The target is a bacterial AP endonuclease, possibly a single domain of it.

Target sequence: MVSYCMPRARIPLLVNVPYPSVRSNIERMMALEVGVEVFVSNNLIDEIDLDEAKRVGQELRGRAIPCTLHAPYMDLSPGGVDRKVVEISRDRLKRAIEIANLMEARGIVCHPGYDRWRFGGHEQLWLDNSVETWGQVLKEADKGLLVMVENIFEEEPATLLSLLGHFKDRLWYCFDSGHFNLFSKLPVEEWLVPLKDHLREFHLHDNHGRSDEHLPIGRGSFPFRELRQFLQRLPDIVCVAEIANEEMVIDAIKSARAYLT

Starting nanobody, numbered sequentially like the target: QVQLQESGGGLVQAGGSLRLSCAASGNISSNSLMGWYRQAPGKEREFVASILYDGDAFYADSVKGRFTISRDNAKNTVYLQMNSLKPEDTAVYYCAVFQPRGRRRWDYDTYWGQGTQVTVSS

Folding the sequences together gives this model.
Amino acid sequence: MVSYCMPRARIPLLVNVPYPSVRSNIERMMALEVGVEVFVSNNLIDEIDLDEAKRVGQELRGRAIPCTLHAPYMDLSPGGVDRKVVEISRDRLKRAIEIANLMEARGIVCHPGYDRWRFGGHEQLWLDNSVETWGQVLKEADKGLLVMVENIFEEEPATLLSLLGHFKDRLWYCFDSGHFNLFSKLPVEEWLVPLKDHLREFHLHDNHGRSDEHLPIGRGSFPFRELRQFLQRLPDIVCVAEIANEEMVIDAIKSARAYLT
Amino acid sequence: QVQLQESGGGLVQAGGSLRLSCAASGNISSNSLMGWYRQAPGKEREFVASILYDGDAFYADSVKGRFTISRDNAKNTVYLQMNSLKPEDTAVYYCAVFQPRGRRRWDYDTYWGQGTQVTVSS
């Protein structure tokens, strides 16, 4: 037995790319050996040609490029109290899922719409409204599509765990390291252990705990060493190197690949 | 694990044809994607063609209409028929197999062959 064994997990590494830029970056993705998390923004979602989206998905598939989506989130409130805002949020999420289905993506990452300023002291209201939303939205997902919620402003895992518990094997979790570094009141282990069976994706980026800087791994204060030990035990996950801008793409990919190997 | 053995490379004059073969050993999933890539001296490796288990094929624009990919699932072998060859097709051609690792076909382990030289003289 070797006295020291490096982990041999081959976790797919993806980078975020806006939908309009995906096709023109296919050769670059292949050269860098990365997949793509396709961002479908609020201002583009109604203008995406569904036949084109299907074709883009086929191009990615033919080149073995892993693909996930990121749903629009700006101004949306899936667990909100205003019925018109909730209706719009449901429509946007359903359309994003339709695009994910057509692209044959692995999964789609969605914002849960919780924050303490709006819903502190009213967590049950947010949860009840969210359960209704996700109950409708998940019906649109093709079998096998991983619909995931991502931590954004949550200070503890209980908020999302409550929602996930309503949708056994239907709703999954994406851990965002940068958001965690800004808002968590718990160590990373205490955060992740309750959520471990729901984890299917990681958004990896760093910051100094003051703003959402989207730095390459290791350039801020997030405890990546502690996260790595947890990652090594998880099957069936992907990691997205979240990039602040094009100038940092190569650096972010190198940092993430070194971290994951 | 999957091991790949390419054959069929060689020297050919422009306008000629070659047929490449790649036999894969080991377990090949019904969700596997098999394909060909090439690398010319001083250039990045580039996609040539790939084919899904069900026969759906994908081609780089530079080879459409001239190259045909096919696979024999019983033999775990992929073929590349290269017609109307040009000097620009000169490269080392690599067989690739993308084998699903998780429950979805997007989580691939990638296996590469040793490469076979194709040289197209003018």

All structures and outcomes here are model predictions, not experimental results.

The first mutant is F98H+R104Y, in CDR3. Binder F98 rests on target A64, while R104 has no steady contact. Due to this pair, the predicted interaction is reinforced. H98 stays on A64, Y104 packs against target L146 and D236 and hydrogen-bonds to R200, and binder Y111 reaches target C5. The tyrosine's new contacts are the likelier source of the gain, though neither substitution is tested alone. This mutant becomes the baseline.

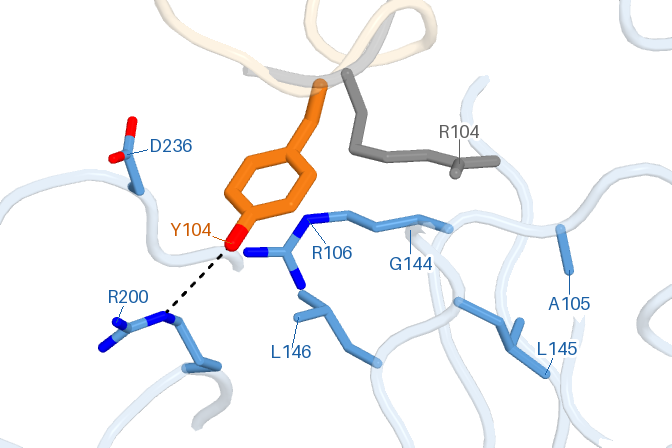
R104Y with target residues including L146, R200 and D236, the old side chain in gray, the new one in orange and the target's residues in blue. Dashes in these pictures mark polar contacts in a single prediction; the text follows the consensus of the predictions, so the two can differ.

Next is S50A+Y104E. Binder S50, in CDR2, hydrogen-bonds to the backbone of target G62, and Y104 holds the contacts just described. If these substitutions are introduced, binding is predicted to weaken. The binder adopts a different pose, with A50 grazing target A31 and E104 finding no steady partner. Alanine lacks the hydroxyl, and glutamate may be repelled by target D236. The baseline stays.

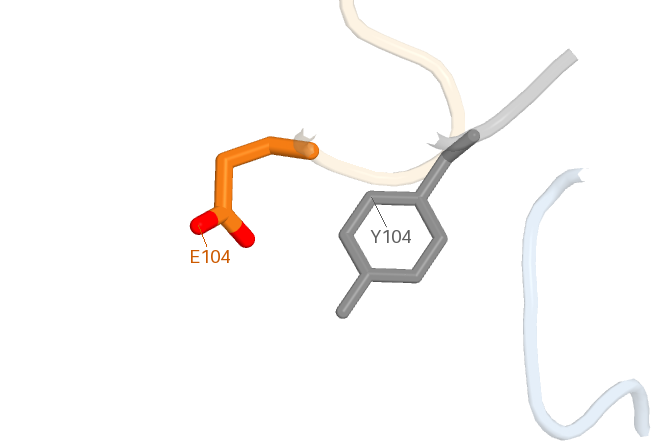
Y104E, with the old binder laid onto the new pose and no target residue near enough to draw.

In L33F+L52F, CDR1 residue L33 starts out against target G62 and A64, and CDR2 residue L52 brushes target R61. Relative to the baseline, the pair seems to strongly disfavor predicted complex formation. No reliable pose emerges. Two bulky rings may crowd this patch, but there are no contacts to confirm it.

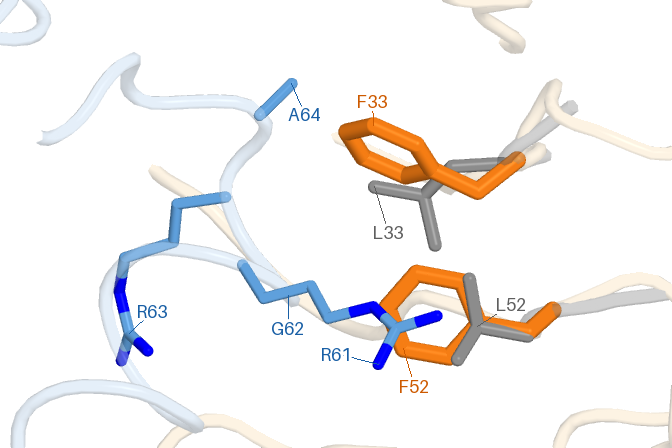
L33F+L52F laid onto the earlier pose, with target R61, G62, R63 and A64.

H98L+D109W replaces the CDR3 histidine on target A64 and an aspartate that just reaches target R8. Carrying both, the binder is expected to attach much less firmly. Its placement is uncertain, so the cause is unclear. Position 98 may prefer a flat ring, or tryptophan may not fit at 109.

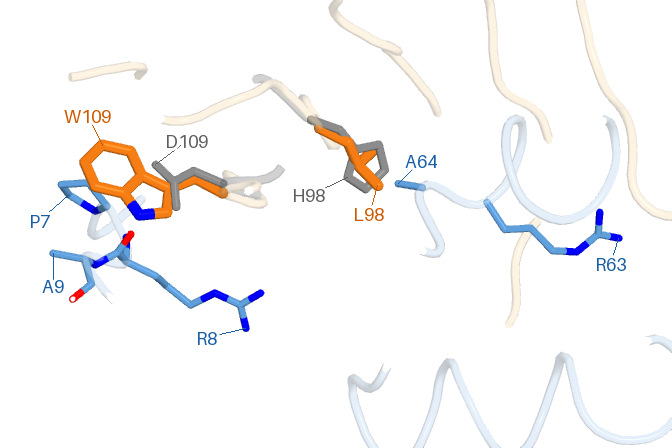
H98L+D109W laid onto the earlier pose, with target residues including R8 and A64.

R103Y+Y108R also alters CDR3, where R103 skims target D236 and Y108 lies on target A64. Due to this exchange, the modelled interaction is severely undermined. The binder has no dependable pose. Trading a ring for a charge against a small nonpolar residue is a plausible cost, though R103Y may contribute.

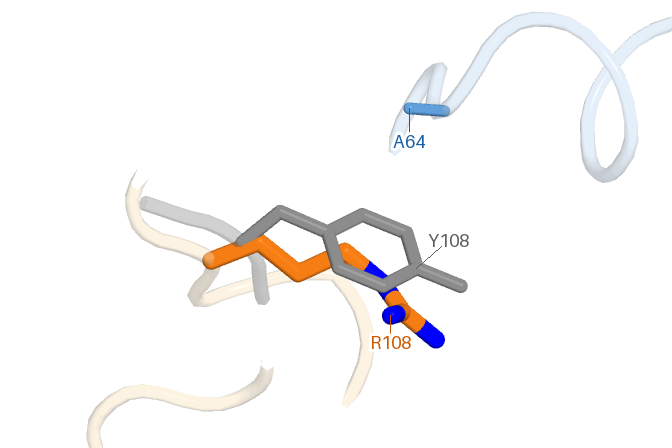
Y108R laid onto the earlier pose, with target A64.

F58L+Y104L changes two aromatics: CDR2 residue F58, on target Q58 and G62, and Y104, on target L146, D236 and R200. With these leucines introduced, binding is predicted to weaken sharply. The binder docks differently, L58 meeting target L32 and L104 grazing target E246. Hydrophobicity alone apparently cannot replace at least one of the rings. The baseline is still F98H+R104Y.

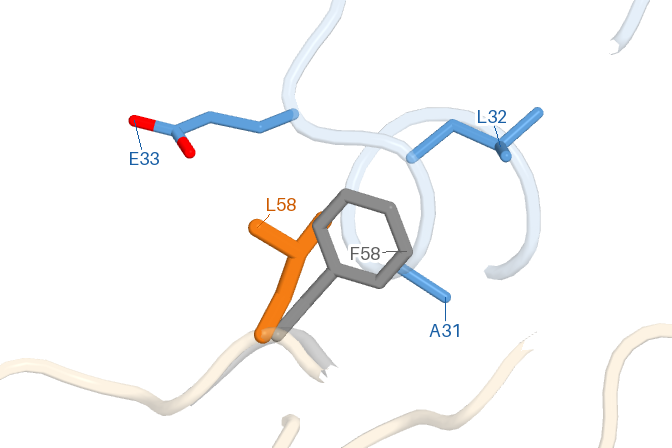
F58L, with the old binder laid onto the new pose, beside target A31, L32 and E33.

In N31D+L52H, CDR1 residue N31 has no steady contact, and L52 only brushes target R61. Relative to the baseline, the pair seems to favor complex formation in the prediction. D31 remains free and H52 still just reaches R61, but the pose shifts: binder D56 gains a salt bridge with R61, while Y111 leaves target C5. The benefit may be indirect, since the substituted residues' own contacts do not explain it. Both substitutions join the baseline.

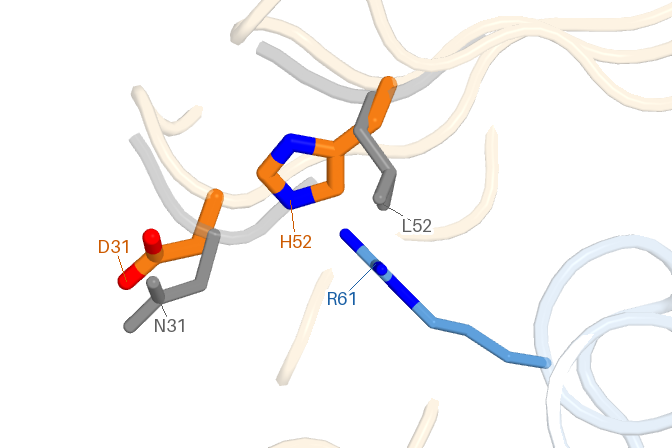
L52H+N31D, with target R61.

Next comes F58Y+R105S. Binder F58 now covers target Q58, R61 and G62, and binder R105 forms a salt bridge with target E104. Carrying this pair, the binder is predicted to attach far less firmly. No trustworthy pose is found. Serine cannot make the salt bridge, which looks more disruptive than an added hydroxyl, but this mutant cannot separate the two.

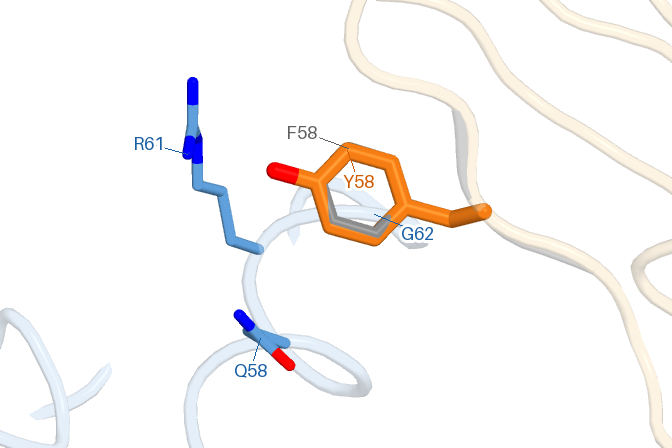
F58Y laid onto the earlier pose, with target Q58, R61 and G62.

R105K+Y108E changes the same bridging arginine, along with the tyrosine on target A64. Due to these substitutions, the computed interaction is badly undermined. Again the pose is unresolved. Lysine keeps the charge, though not arginine's geometry. Position 108 has now taken either charge in a much poorer mutant, suggesting that A64 suits an uncharged ring.

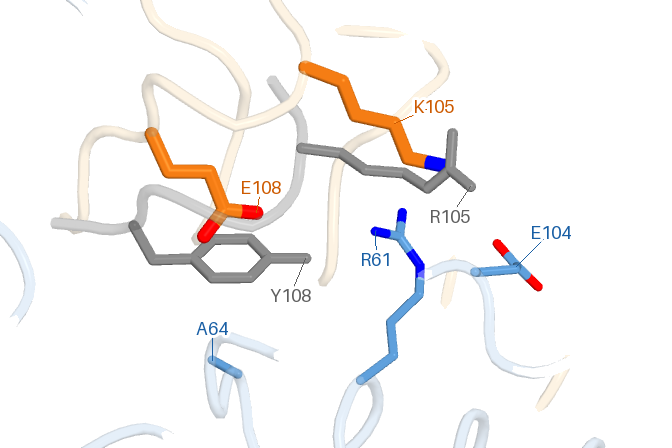
R105K+Y108E, with target R61, A64 and E104.

H52N+Y59H involves two light CDR2 contacts, H52 with target R61 and Y59 with target R63. If both substitutions are made, binding is expected to weaken greatly. Neither new residue holds a steady contact, and target R61 loses both its salt bridge to binder D56 and its packing with F58. One or both original residues may help position the loop.

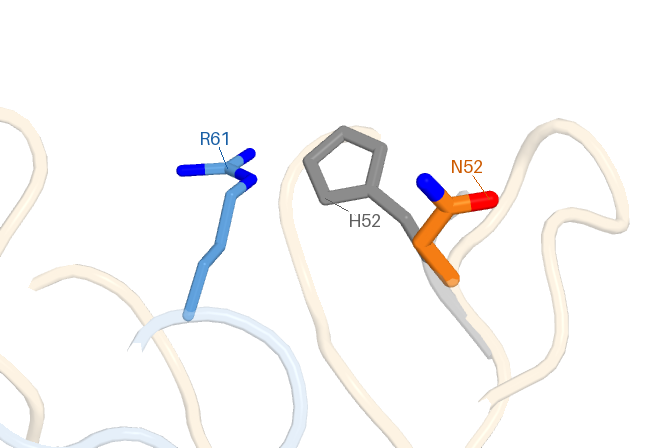
H52N, with target R61.

In D56Y+F58T, binder D56 begins paired with target R61, and F58 spans target Q58, R61 and G62. Relative to the baseline, the changes seem to heavily disfavor modelled complex formation. The pose shifts, Y56 packs and hydrogen-bonds with Q58, and T58 retains only G62. Binder Y104 picks up a hydrogen bond to target R200, but these gains apparently cannot offset letting go of R61.

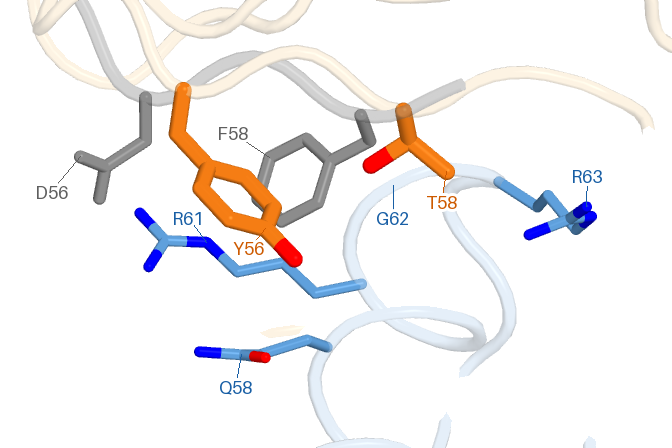
F58T+D56Y, with target Q58, R61, G62 and R63.

Y104F+D107K alters binder Y104, packed on target L146 and D236, and binder D107, whose negative charge sits near D236. Carrying the pair, the binder is predicted to attach much less firmly. K107 does form a salt bridge with D236 and packs on target P12, but the pose shifts and F104 keeps only D236. Binder R101 gains packing on target A9 yet loses its hydrogen bond to the R10 backbone, and W106 loses its hold on target E104. The missing hydroxyl or the long lysine may displace CDR3 at a cost exceeding the new bridge. The baseline is unchanged.

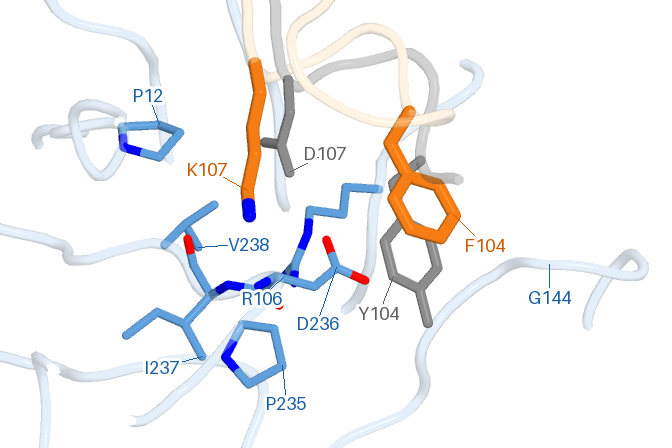
D107K+Y104F, with target residues including P12, R106 and D236.

D56I+F58N again replaces the aspartate bridging to target R61 and the ring over target Q58, R61 and G62. Due to this pair, the predicted interaction is deeply undermined. In a shifted pose, I56 merely grazes R61 and N58 keeps only G62, although binder Y104 hydrogen-bonds to target R200. As with D56Y+F58T, a weaker grip on R61 is the probable cause.

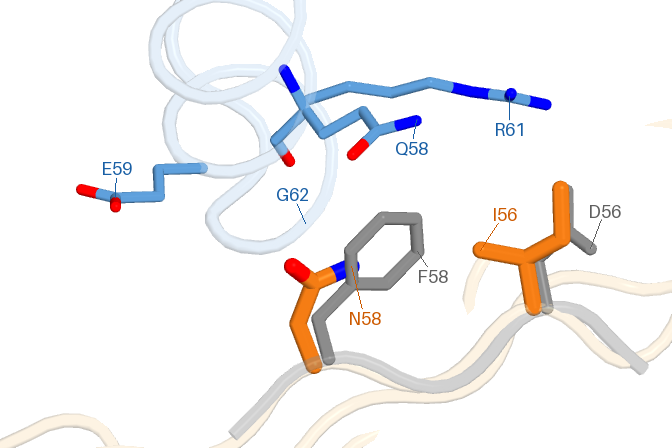
F58N+D56I, with target Q58, E59, R61 and G62.

F58Y+D107A changes that same ring and the binder aspartate near target D236. If these are introduced, binding is predicted to improve. Y58 keeps the packing and adds a hydrogen bond to target R61, while A107 rests on target P12. As the pose shifts, binder R103 hydrogen-bonds to the backbones of target Q232 and L234, and Y104 packs on target R10. Binder F47 leaves target M30, D56 loses its salt bridge, and R105 trades target E104 for D236. The added hydroxyl and the relief of charge repulsion may both help. The result also points toward R105S as the problem in F58Y+R105S. This mutant becomes the baseline.

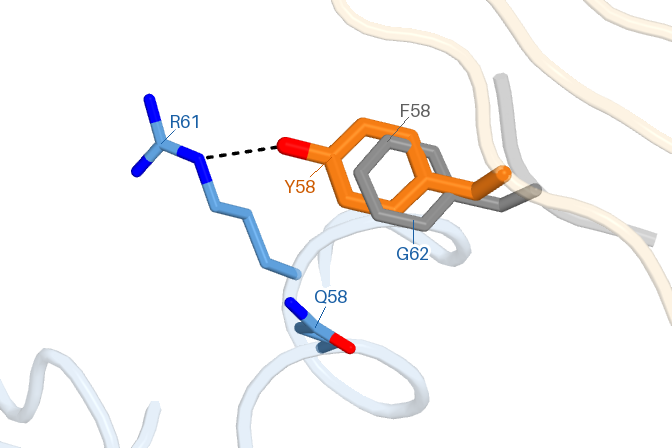
F58Y, with target Q58, R61 and G62.

The best design carries N31D+L52H+F58Y+F98H+R104Y+D107A. It is predicted to bind far better than the starting nanobody, with a confidently modelled interface.

Final sequence: QVQLQESGGGLVQAGGSLRLSCAASGNISSDSLMGWYRQAPGKEREFVASIHYDGDAYYADSVKGRFTISRDNAKNTVYLQMNSLKPEDTAVYYCAVHQPRGRYRWAYDTYWGQGTQVTVSS

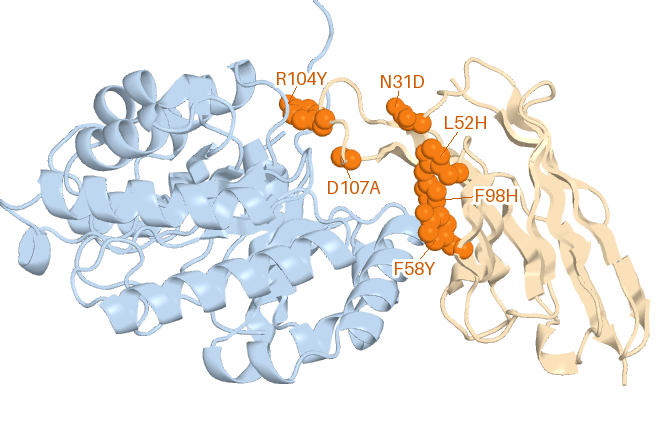
The whole final complex, with the target in pale blue, the binder in pale orange and side chains that differ from the start as orange spheres.

The predictions favor a binder that holds two regions, though paired substitutions make each individual preference an inference. Along target Q58 to A64, they favor an aromatic at binder position 58, with tyrosine able to hydrogen-bond to R61, a hydroxyl at 50 for the G62 backbone, and histidine at 52. Binder L33, H98 and Y108 cover target A64, while framework F47 lies on target G62 and R63, and Y37 on target M30.

In the second region, the predictions favor tyrosine at binder position 104, packed against target A9 to P12, D236 and I237, and a small neutral residue at 107. Binder R101 and R103 supply hydrogen bonds to the target backbone, R105 pairs with a target acid, and W106 rests on target A105 and R106.

The predictions argue against non-aromatic residues at binder positions 58 and 104, charge at 108, acids near target D236, added bulk at 33 and 52 together, and replacing R105. They also caution against adding a salt bridge or hydrogen bond at the expense of the surrounding contacts.